Biochemist: The site on this target, a putative dehydrogenase/reductase oxidoreductase, poses a mixed chemical problem: a strand edge offering backbone hydrogen bonds, flanked by greasy helices and charged loops. A 63-residue minibinder has to suit them all.

The target is: MQQRPRHPSGLTRVSYPGFSAYAAAKAAVEMLSVYMARELGGRGITVNTIAPGAIATDFGGGLVRDDAEVNAQFAAMTALGRVGVPEDIGPMIASLLRDDNRWVTAQRIEVSGGQTI

The starting binder is: MRFRFRRRLSRRDAEELARRIEEELGRGEVYAYPGDDEYVFYVRDPELGLPVAIIIIRRHPRR

Co-folded model of the target and the binder:
């Protein structure tokens, strides 16, 4: 249970004691998506997941957007040096819906600006 | 249990899939955005308010 410290503002993909259920949910969705891709592939159906990094949105009451300490910590852990916005995610969704990308299935695509750990 | 889609992806199929995702995860809110040949599901953690994943499902034309 005891983990190396990360305070609540360190809401990343790295597991901490308060986030083990969150990490488990991520793994479960990714696994479920792989099984769906296998079952549906013969019907020309692709299934993929996007794993977003920290995004400045209304989700979570806007914590990443509105709390400067939380924002700065995620930005510091992100290779591109900022938290994301919805416009950083949408184009990848659109790409995975295009017929040009019909050979991409059963994949987990991280769209996170290079959020570490 | 296996996922089964009808030949065409319908709104009813999207709602059924969203419900199954919520049940299988035991945790998570699922928001479904169905289209004619596509679904986008947003899965978020209700306690943290953070995105868990976005699931993109697309039926491509036969080739």
């Amino acid at each position: 249970m005891q983990q190396r410290p990360r305070h609540p503002s360190g809401l990343t993909r790295v597991s901490y004691p308060g986030f083990s259920a969150y990490a488990a949910a991520k793994a479960a969705v990714e696994m479920l998506s792989v099984y769906m891709a296998r079952e549906l592939g013969g019907r020309g159906i692709t299934v993929n997941t996007i794993a977003p990094g920290a995004i400045a949105t209304d989700f979570g009451g806007g914590l990443v957007r509105d709390d400067a300490e939380v924002n700065a910590q995620f930005a510091a852990m992100t290779a591109l040096g900022r938290v994301g916005v919805p416009e950083d995610i949408g184009p990848m969704i659109a790409s995975l819906l295009r017929d040009d990308n019909r050979w991409v299935t059963a994949q987990r695509i991280e769209v996170s600006g290079g959020q570490t750990i | 249990m296996r996922f089964r889609f009808r030949r065409r992806l319908s709104r009813r199929d999207a709602e059924e899939l969203a419900r199954r995702i919520e049940e299988e995860l035991g945790r998570g809110e699922v928001y479904a955005y169905p289209g004619d040949d596509e679904y986008v599901f947003y899965v978020r953690d209700p306690e943290l308010g953070l995105p868990v994943a976005i699931i993109i499902i697309r039926r491509h034309p036969r080739r």

Structural biologist: Every structure and outcome here is a computed prediction, not a measurement. The binder's third strand pairs with the target's strand around Thr46 to Ile50. Each step makes substitutions in the template, the best binder so far, and is compared with it.

Biochemist: Would Arg58→Met + Arg59→Gln be expected to raise or lower predicted binding?

Structural biologist: Lower it sharply, most likely. Met58 keeps the strand pairing and packing on target Leu97, but lacks arginine's hydrogen bond to the Leu97 backbone. Gln59 still touches target Ile45 and adds a bond to the Arg43 backbone. Losing a hydrogen-bond donor at 58 may matter, though both changes also remove positive charge.

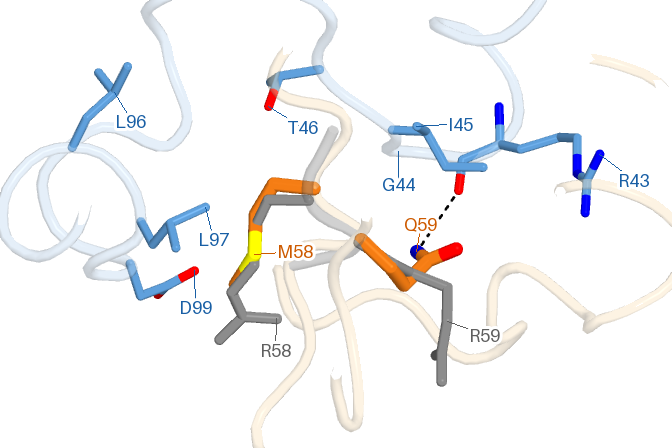
Arg58→Met + Arg59→Gln near target Ile45, Thr46 and Leu97, with old side chains gray, new ones orange and target residues blue. Throughout, dashed lines are the polar contacts of just the one model drawn; the text counts only contacts that most of the models share.

Biochemist: Is Ile55→Leu + Arg58→Ser favourable or unfavourable?

Structural biologist: Strongly unfavourable, by prediction. Leu55 shifts from target Val29 to Ser33, a more polar partner. Ser58 still pairs with target Thr46 but is too short to reach Leu97. A new salt bridge from binder Arg63 to target Asp99 apparently cannot compensate.

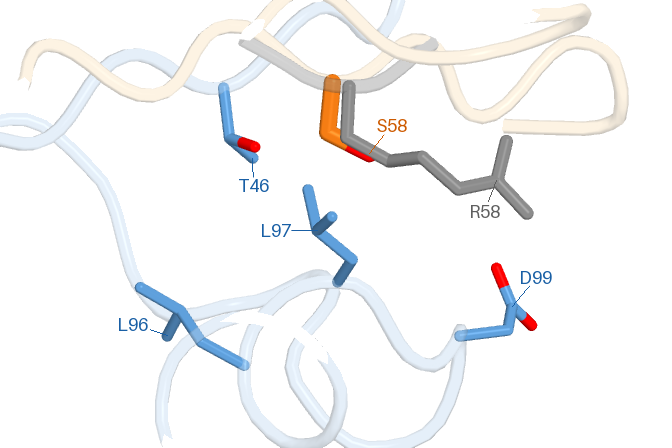
Arg58→Ser beside target Thr46, Leu97 and Asp99.

Biochemist: Leu25→Phe + Arg58→Met would impair recognition. True?

Structural biologist: True, and severely in the prediction. No reliable placement emerges, so new contacts cannot be read. Leu25, on the binder's helix, normally rests against target Ala28 and Val29, where a ring might crowd. Met58 is equally suspect.

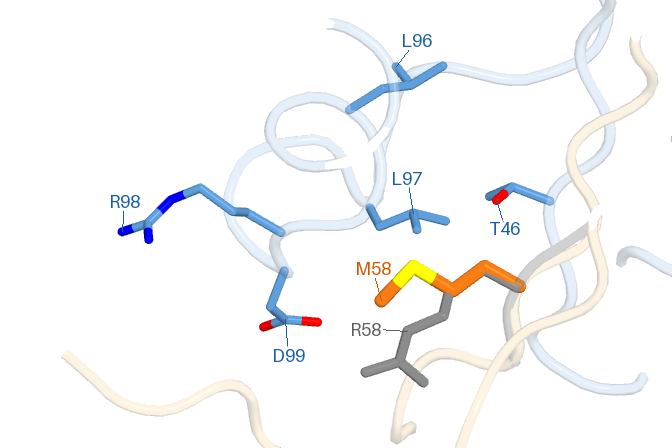
Arg58→Met near target Thr46, Leu97 and Arg98.

Biochemist: Should Phe3→Ile + Glu38→Val raise or lower predicted binding?

Structural biologist: Lower it greatly, most likely, and the binding arrangement becomes uncertain. In the template, loop residue Phe3 covers target Leu32 and Met36, while Glu38, on the second strand, lies against target Leu97. Shorter, branched replacements might leave both patches exposed.

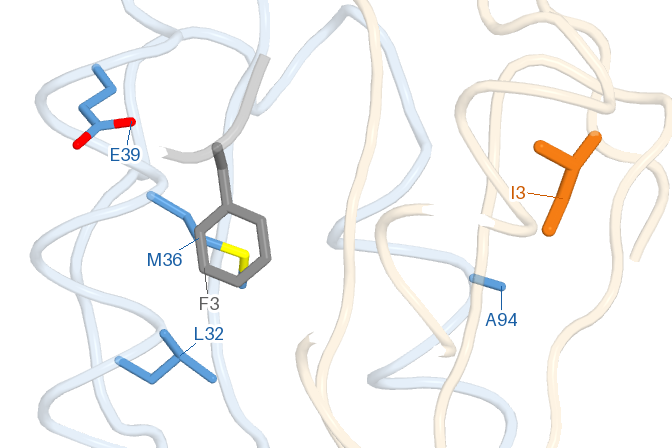
Phe3→Ile near target Leu32, Met36 and Glu39, with the variant overlaid on the template's pose.

Biochemist: How would you class Ala53→Arg + Ile55→Val?

Structural biologist: As very unfavourable in the model, which finds no dependable complex. Both original side chains point from the pairing strand toward target Val29. Arginine would bring bulk and charge to that nonpolar spot, while valine offers less surface.

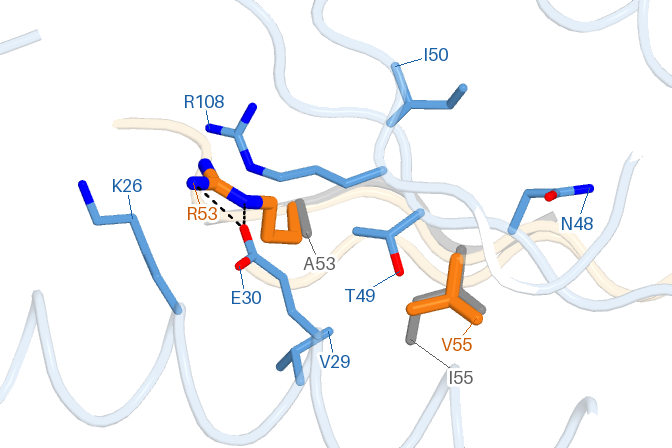
Ala53→Arg + Ile55→Val near target Lys26, Val29 and Glu30.

Biochemist: Suppose I say Asp45→Pro + Ile55→Ala impairs recognition.

Structural biologist: The prediction agrees, by a wide margin, and leaves the pose unresolved. Binder Asp45 normally touches target Tyr22. Proline removes a backbone NH and may distort the second strand, while alanine would give up much of Ile55's reach toward target Val29.

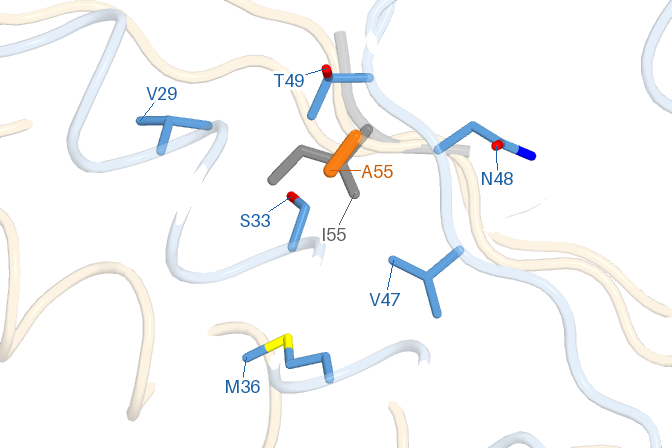
Ile55→Ala near target Val29, Ser33 and Val47.

Biochemist: Which way would Arg27→Lys + Glu38→Asp move predicted binding?

Structural biologist: Down, most likely. Loop residue Arg27 lies against target Ala21, whereas lysine finds no lasting partner. Asp38 still touches target Leu97, but binder Phe5 loses its backbone bond to target Arg43. Both charges are preserved, so side-chain length or shape may be at issue.

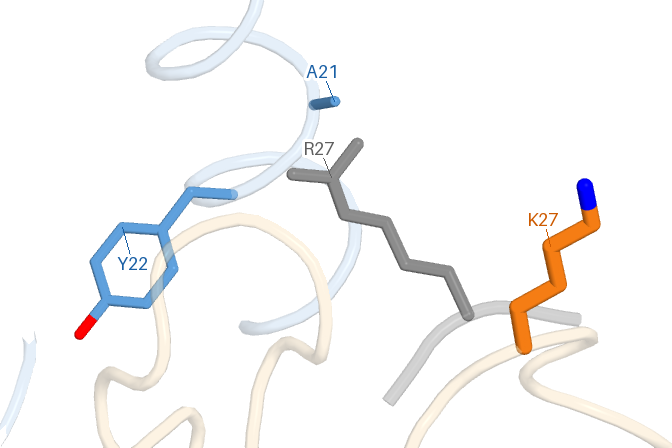
Arg27→Lys beside target Ala21 and Tyr22.

Biochemist: Favourable or unfavourable: Glu38→Ile + Ile54→Thr?

Structural biologist: Markedly unfavourable, as computed. Ile38 maintains contact with target Leu97. Thr54 keeps its backbone pairing but no longer packs against target Ile50 and Ile93, and binder Ile56 slips off target Leu96. A small, polar side chain probably suits this hydrophobic patch poorly.

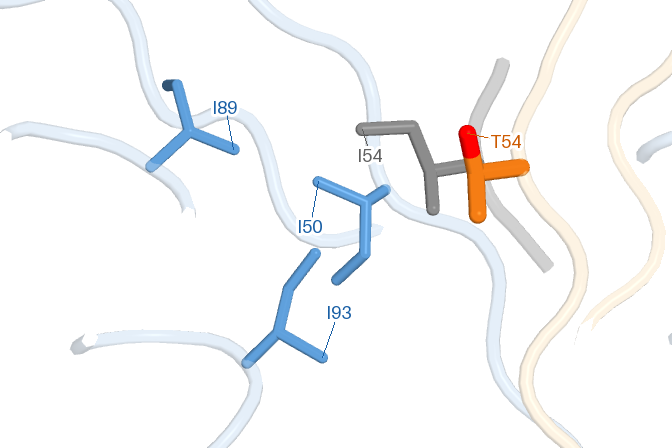
Ile54→Thr near target Ile50, Ile89 and Ile93.

Biochemist: Is it true that Arg44→Tyr + Arg58→Lys would impair recognition?

Structural biologist: Not true; predicted recognition improves, and this becomes the template. Tyr44, on the second strand, still packs against target Phe59 and adds hydrogen bonds to the backbone of Phe59 and Gly60. Lys58 gives up the hydrogen bond to target Leu97 but retains the packing, pairing and charge. Binder Leu50 also reaches target Phe74. Tyrosine's ring and hydroxyl plausibly explain the gain, but neither substitution is tested alone.

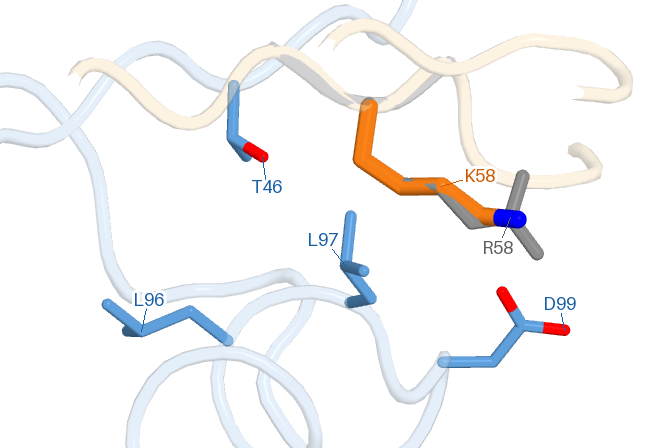
Arg58→Lys beside target Thr46, Leu97 and Asp99.

Biochemist: On that new template, would Ile56→Val + Arg63→Asn raise or lower computed binding?

Structural biologist: Raise it, most likely, so both carry forward. Val56 stays paired with target Asn48 and packed against Leu96 and Leu97, trading Ile50 for Ile93. At the binder's tail, Arg63 sits near target Arg102; neutral asparagine has no regular partner but removes that like-charge encounter. Better fit, less repulsion or both could be responsible.

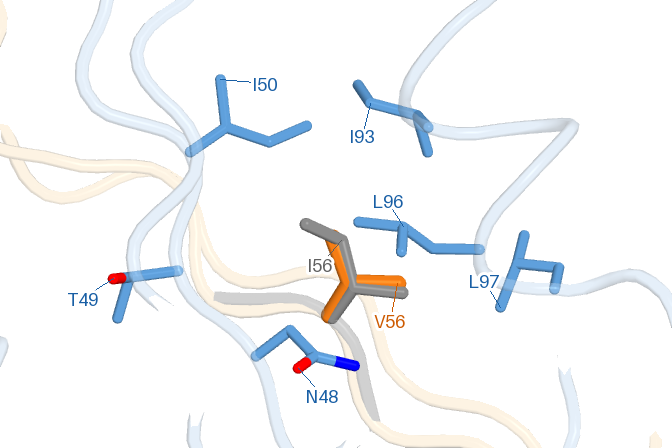
Ile56→Val among target Ile50, Ile93, Leu96 and Leu97.

Biochemist: Is Arg2→Gly + Leu25→Ile favourable?

Structural biologist: It looks neutral in the prediction, so the template stays. Position 2 only grazes target Glu39 either way, and Ile25 covers target Ala28 and Val29 as leucine does. Binder Asn63 picks up contacts with target Gly44 and Arg102, without evident benefit.

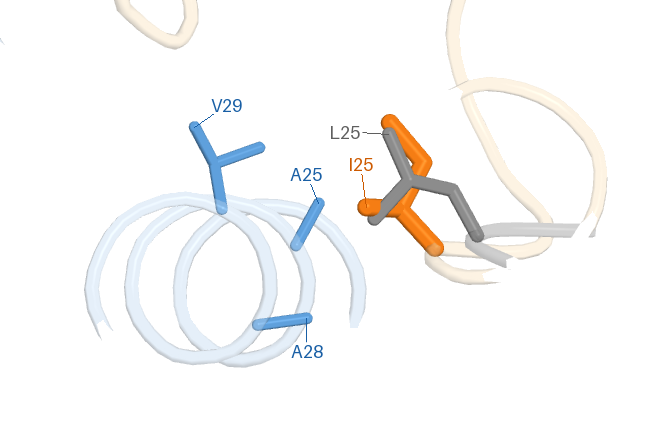
Leu25→Ile against target Ala25, Ala28 and Val29.

Biochemist: Phe3→Ile + Pro51→Glu would impair recognition. True?

Structural biologist: True, according to the model. Ile3 holds target Met36 but loses Leu32 and Glu39. Glu51, early in the pairing strand, preserves proline's contacts with target Tyr22 and Pro52. Binder Arg59 also approaches the like-charged target Arg43. Reduced coverage at position 3 is a plausible cause.

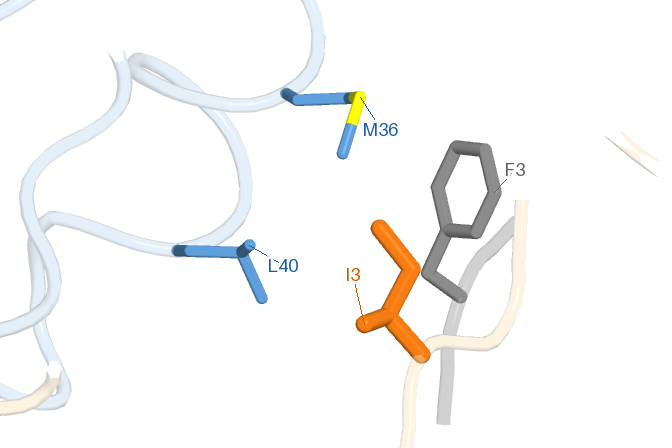
Phe3→Ile near target Met36 and Leu40, with the old binder overlaid on the new pose.

Biochemist: Is more or less binding expected from Arg8→Gln + Pro51→Trp?

Structural biologist: Less, most likely. Loop residue Arg8 only brushes target Arg43, so Gln8 has little to lose. Trp51 keeps the backbone bond to target Tyr22 but moves from target Pro52 to target Ile55, and binder Tyr44 comes off target Phe59. The bulky indole may disturb this corner.

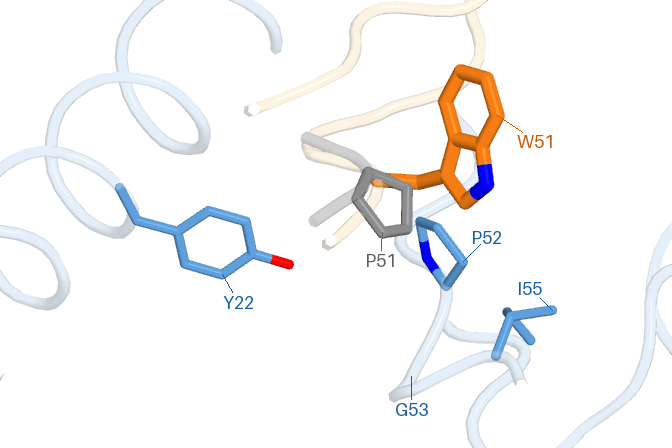
Pro51→Trp near target Tyr22, Pro52 and Ile55.

Biochemist: What is the verdict on Arg8→Lys + Leu50→Gly?

Structural biologist: Heavily unfavourable, by prediction. Lys8 loses only a marginal contact. Gly50 abandons leucine's packing on target Tyr22 and scarcely meets Phe59. Binder Asp45 also leaves Tyr22, and Arg27 leaves target Ala21. Glycine probably both opens a gap and loosens the strand's start.

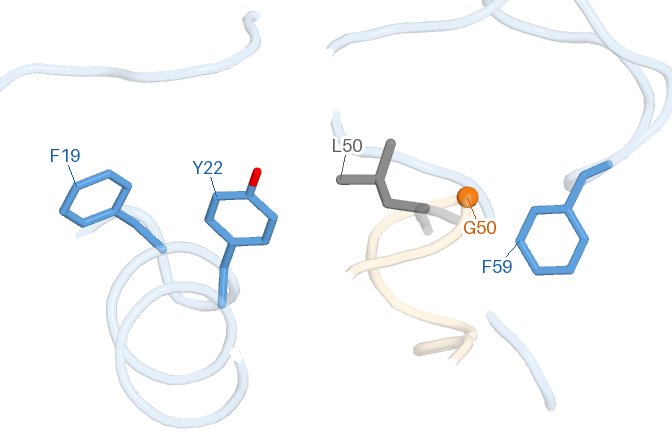
Leu50→Gly near target Phe19, Tyr22 and Phe59.

Biochemist: Would it be true to say Arg27→Lys + Ile55→Met impairs recognition?

Structural biologist: Yes, the predicted damage is large. Lys27 moves from target Ala21 to Tyr22, which binder Leu50 no longer touches. Met55 leaves target Val29 for Leu32, Met36 and Val47, and binder Val52 loses its backbone bond to target Lys26. Methionine's extra reach may come at the expense of the strand's seating.

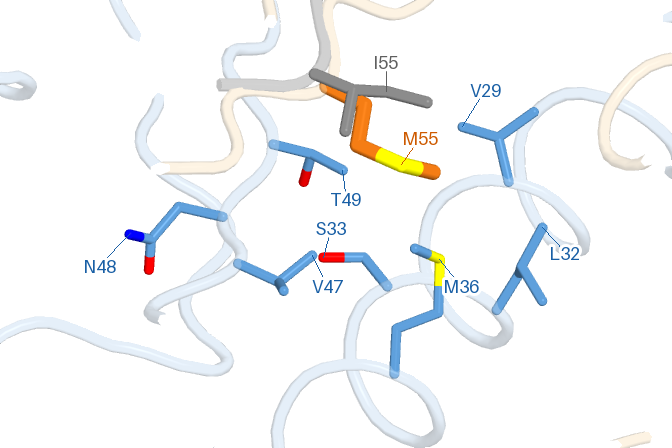
Ile55→Met among target Val29, Leu32, Met36 and Val47.

Biochemist: Should modelled binding rise or fall with Phe3→Ile + Leu48→His?

Structural biologist: Fall, most likely. Ile3 retains target Met36 and the backbone bond to Glu39 but misses Leu32. In the loop before the pairing strand, Leu48 spans target Phe19 and Tyr22; the more polar histidine keeps only Tyr22. Each substitution seems to sacrifice nonpolar coverage.

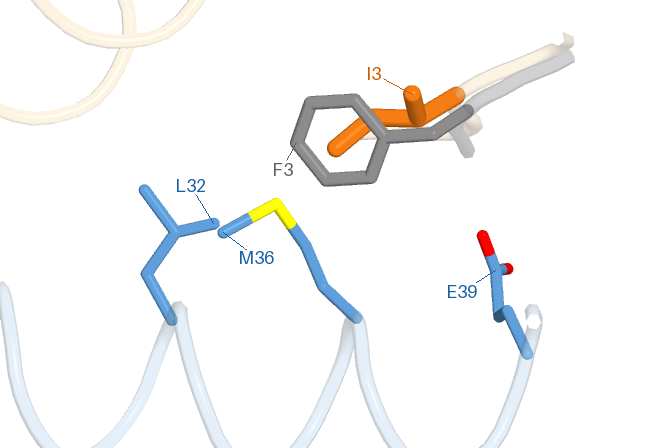
Phe3→Ile beside target Leu32, Met36 and Glu39.

Biochemist: Is Phe3→Tyr + Lys58→Arg favourable or unfavourable?

Structural biologist: Unfavourable, as modelled. Arg58 restores the hydrogen bond to the backbone of target Leu97. Tyr3, however, has no settled contact, and binder Phe5 and Arg6 lose their bonds to target Arg43. The hydroxyl may be unwelcome beside target Leu32 and Met36, though a cost from arginine cannot be excluded.

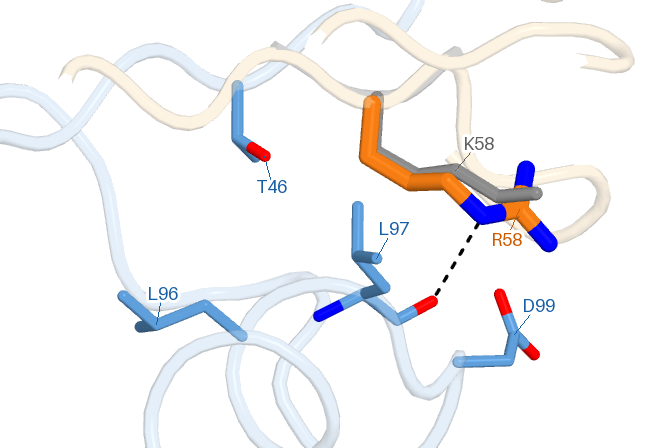
Lys58→Arg beside target Thr46, Leu97 and Asp99.

Biochemist: Val43→Glu + Pro51→Lys would impair recognition. True?

Structural biologist: True; the predicted loss is large, with no trustworthy pose. Val43, on the second strand, lies just within reach of target Val29, and Pro51 rests on target Pro52. Charges may be poorly accommodated there, or may upset the binder's fold, but there are no new contacts to decide it.

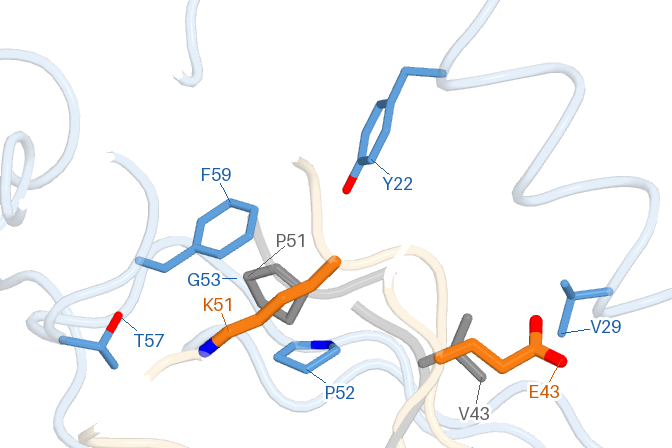
Val43→Glu + Pro51→Lys near target Tyr22, Val29 and Pro52.

Biochemist: Which design comes out best overall?

Structural biologist: The one carrying Arg44→Tyr + Ile56→Val + Arg58→Lys + Arg63→Asn. It is predicted to bind far better than the start, with a confidently modelled interface.

Its sequence is: MRFRFRRRLSRRDAEELARRIEEELGRGEVYAYPGDDEYVFYVYDPELGLPVAIIVIKRHPRN

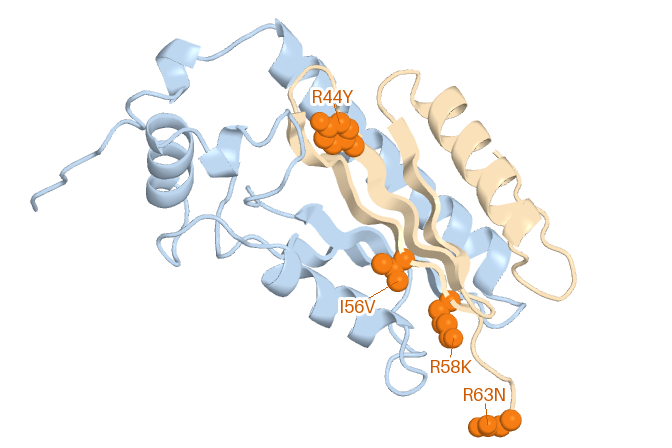
The final complex, with the target pale blue, the binder pale orange and side chains that differ from the start as orange spheres.

Biochemist: So what does this target want from a binder?

Structural biologist: The predictions favour a strand whose positions 54, 56, 58 and 60 pair with target Ile50, Asn48, Thr46 and Gly44. They favour branched hydrophobic side chains along it: Ile54 and Val56 toward the target's Ile93 helix, and Ile55 toward Val29, with small Ala53 alongside. Position 58 seems to want a long, positive side chain against target Leu97.

Around that strand, they favour Phe3 over target Leu32 and Met36, leucine or isoleucine at 25, Leu48 and Leu50 on target Tyr22, and Pro51 against target Pro52. Tyr44 beside target Phe59 and a neutral tail near target Arg102 also belong to the best combination.

They argue against putting polar or charged groups on the greasy patches, stripping the side chain from position 50, or replacing Phe3, Arg27, Pro51 or Ile55. Since the substitutions all come in pairs, each single-position preference remains an inference.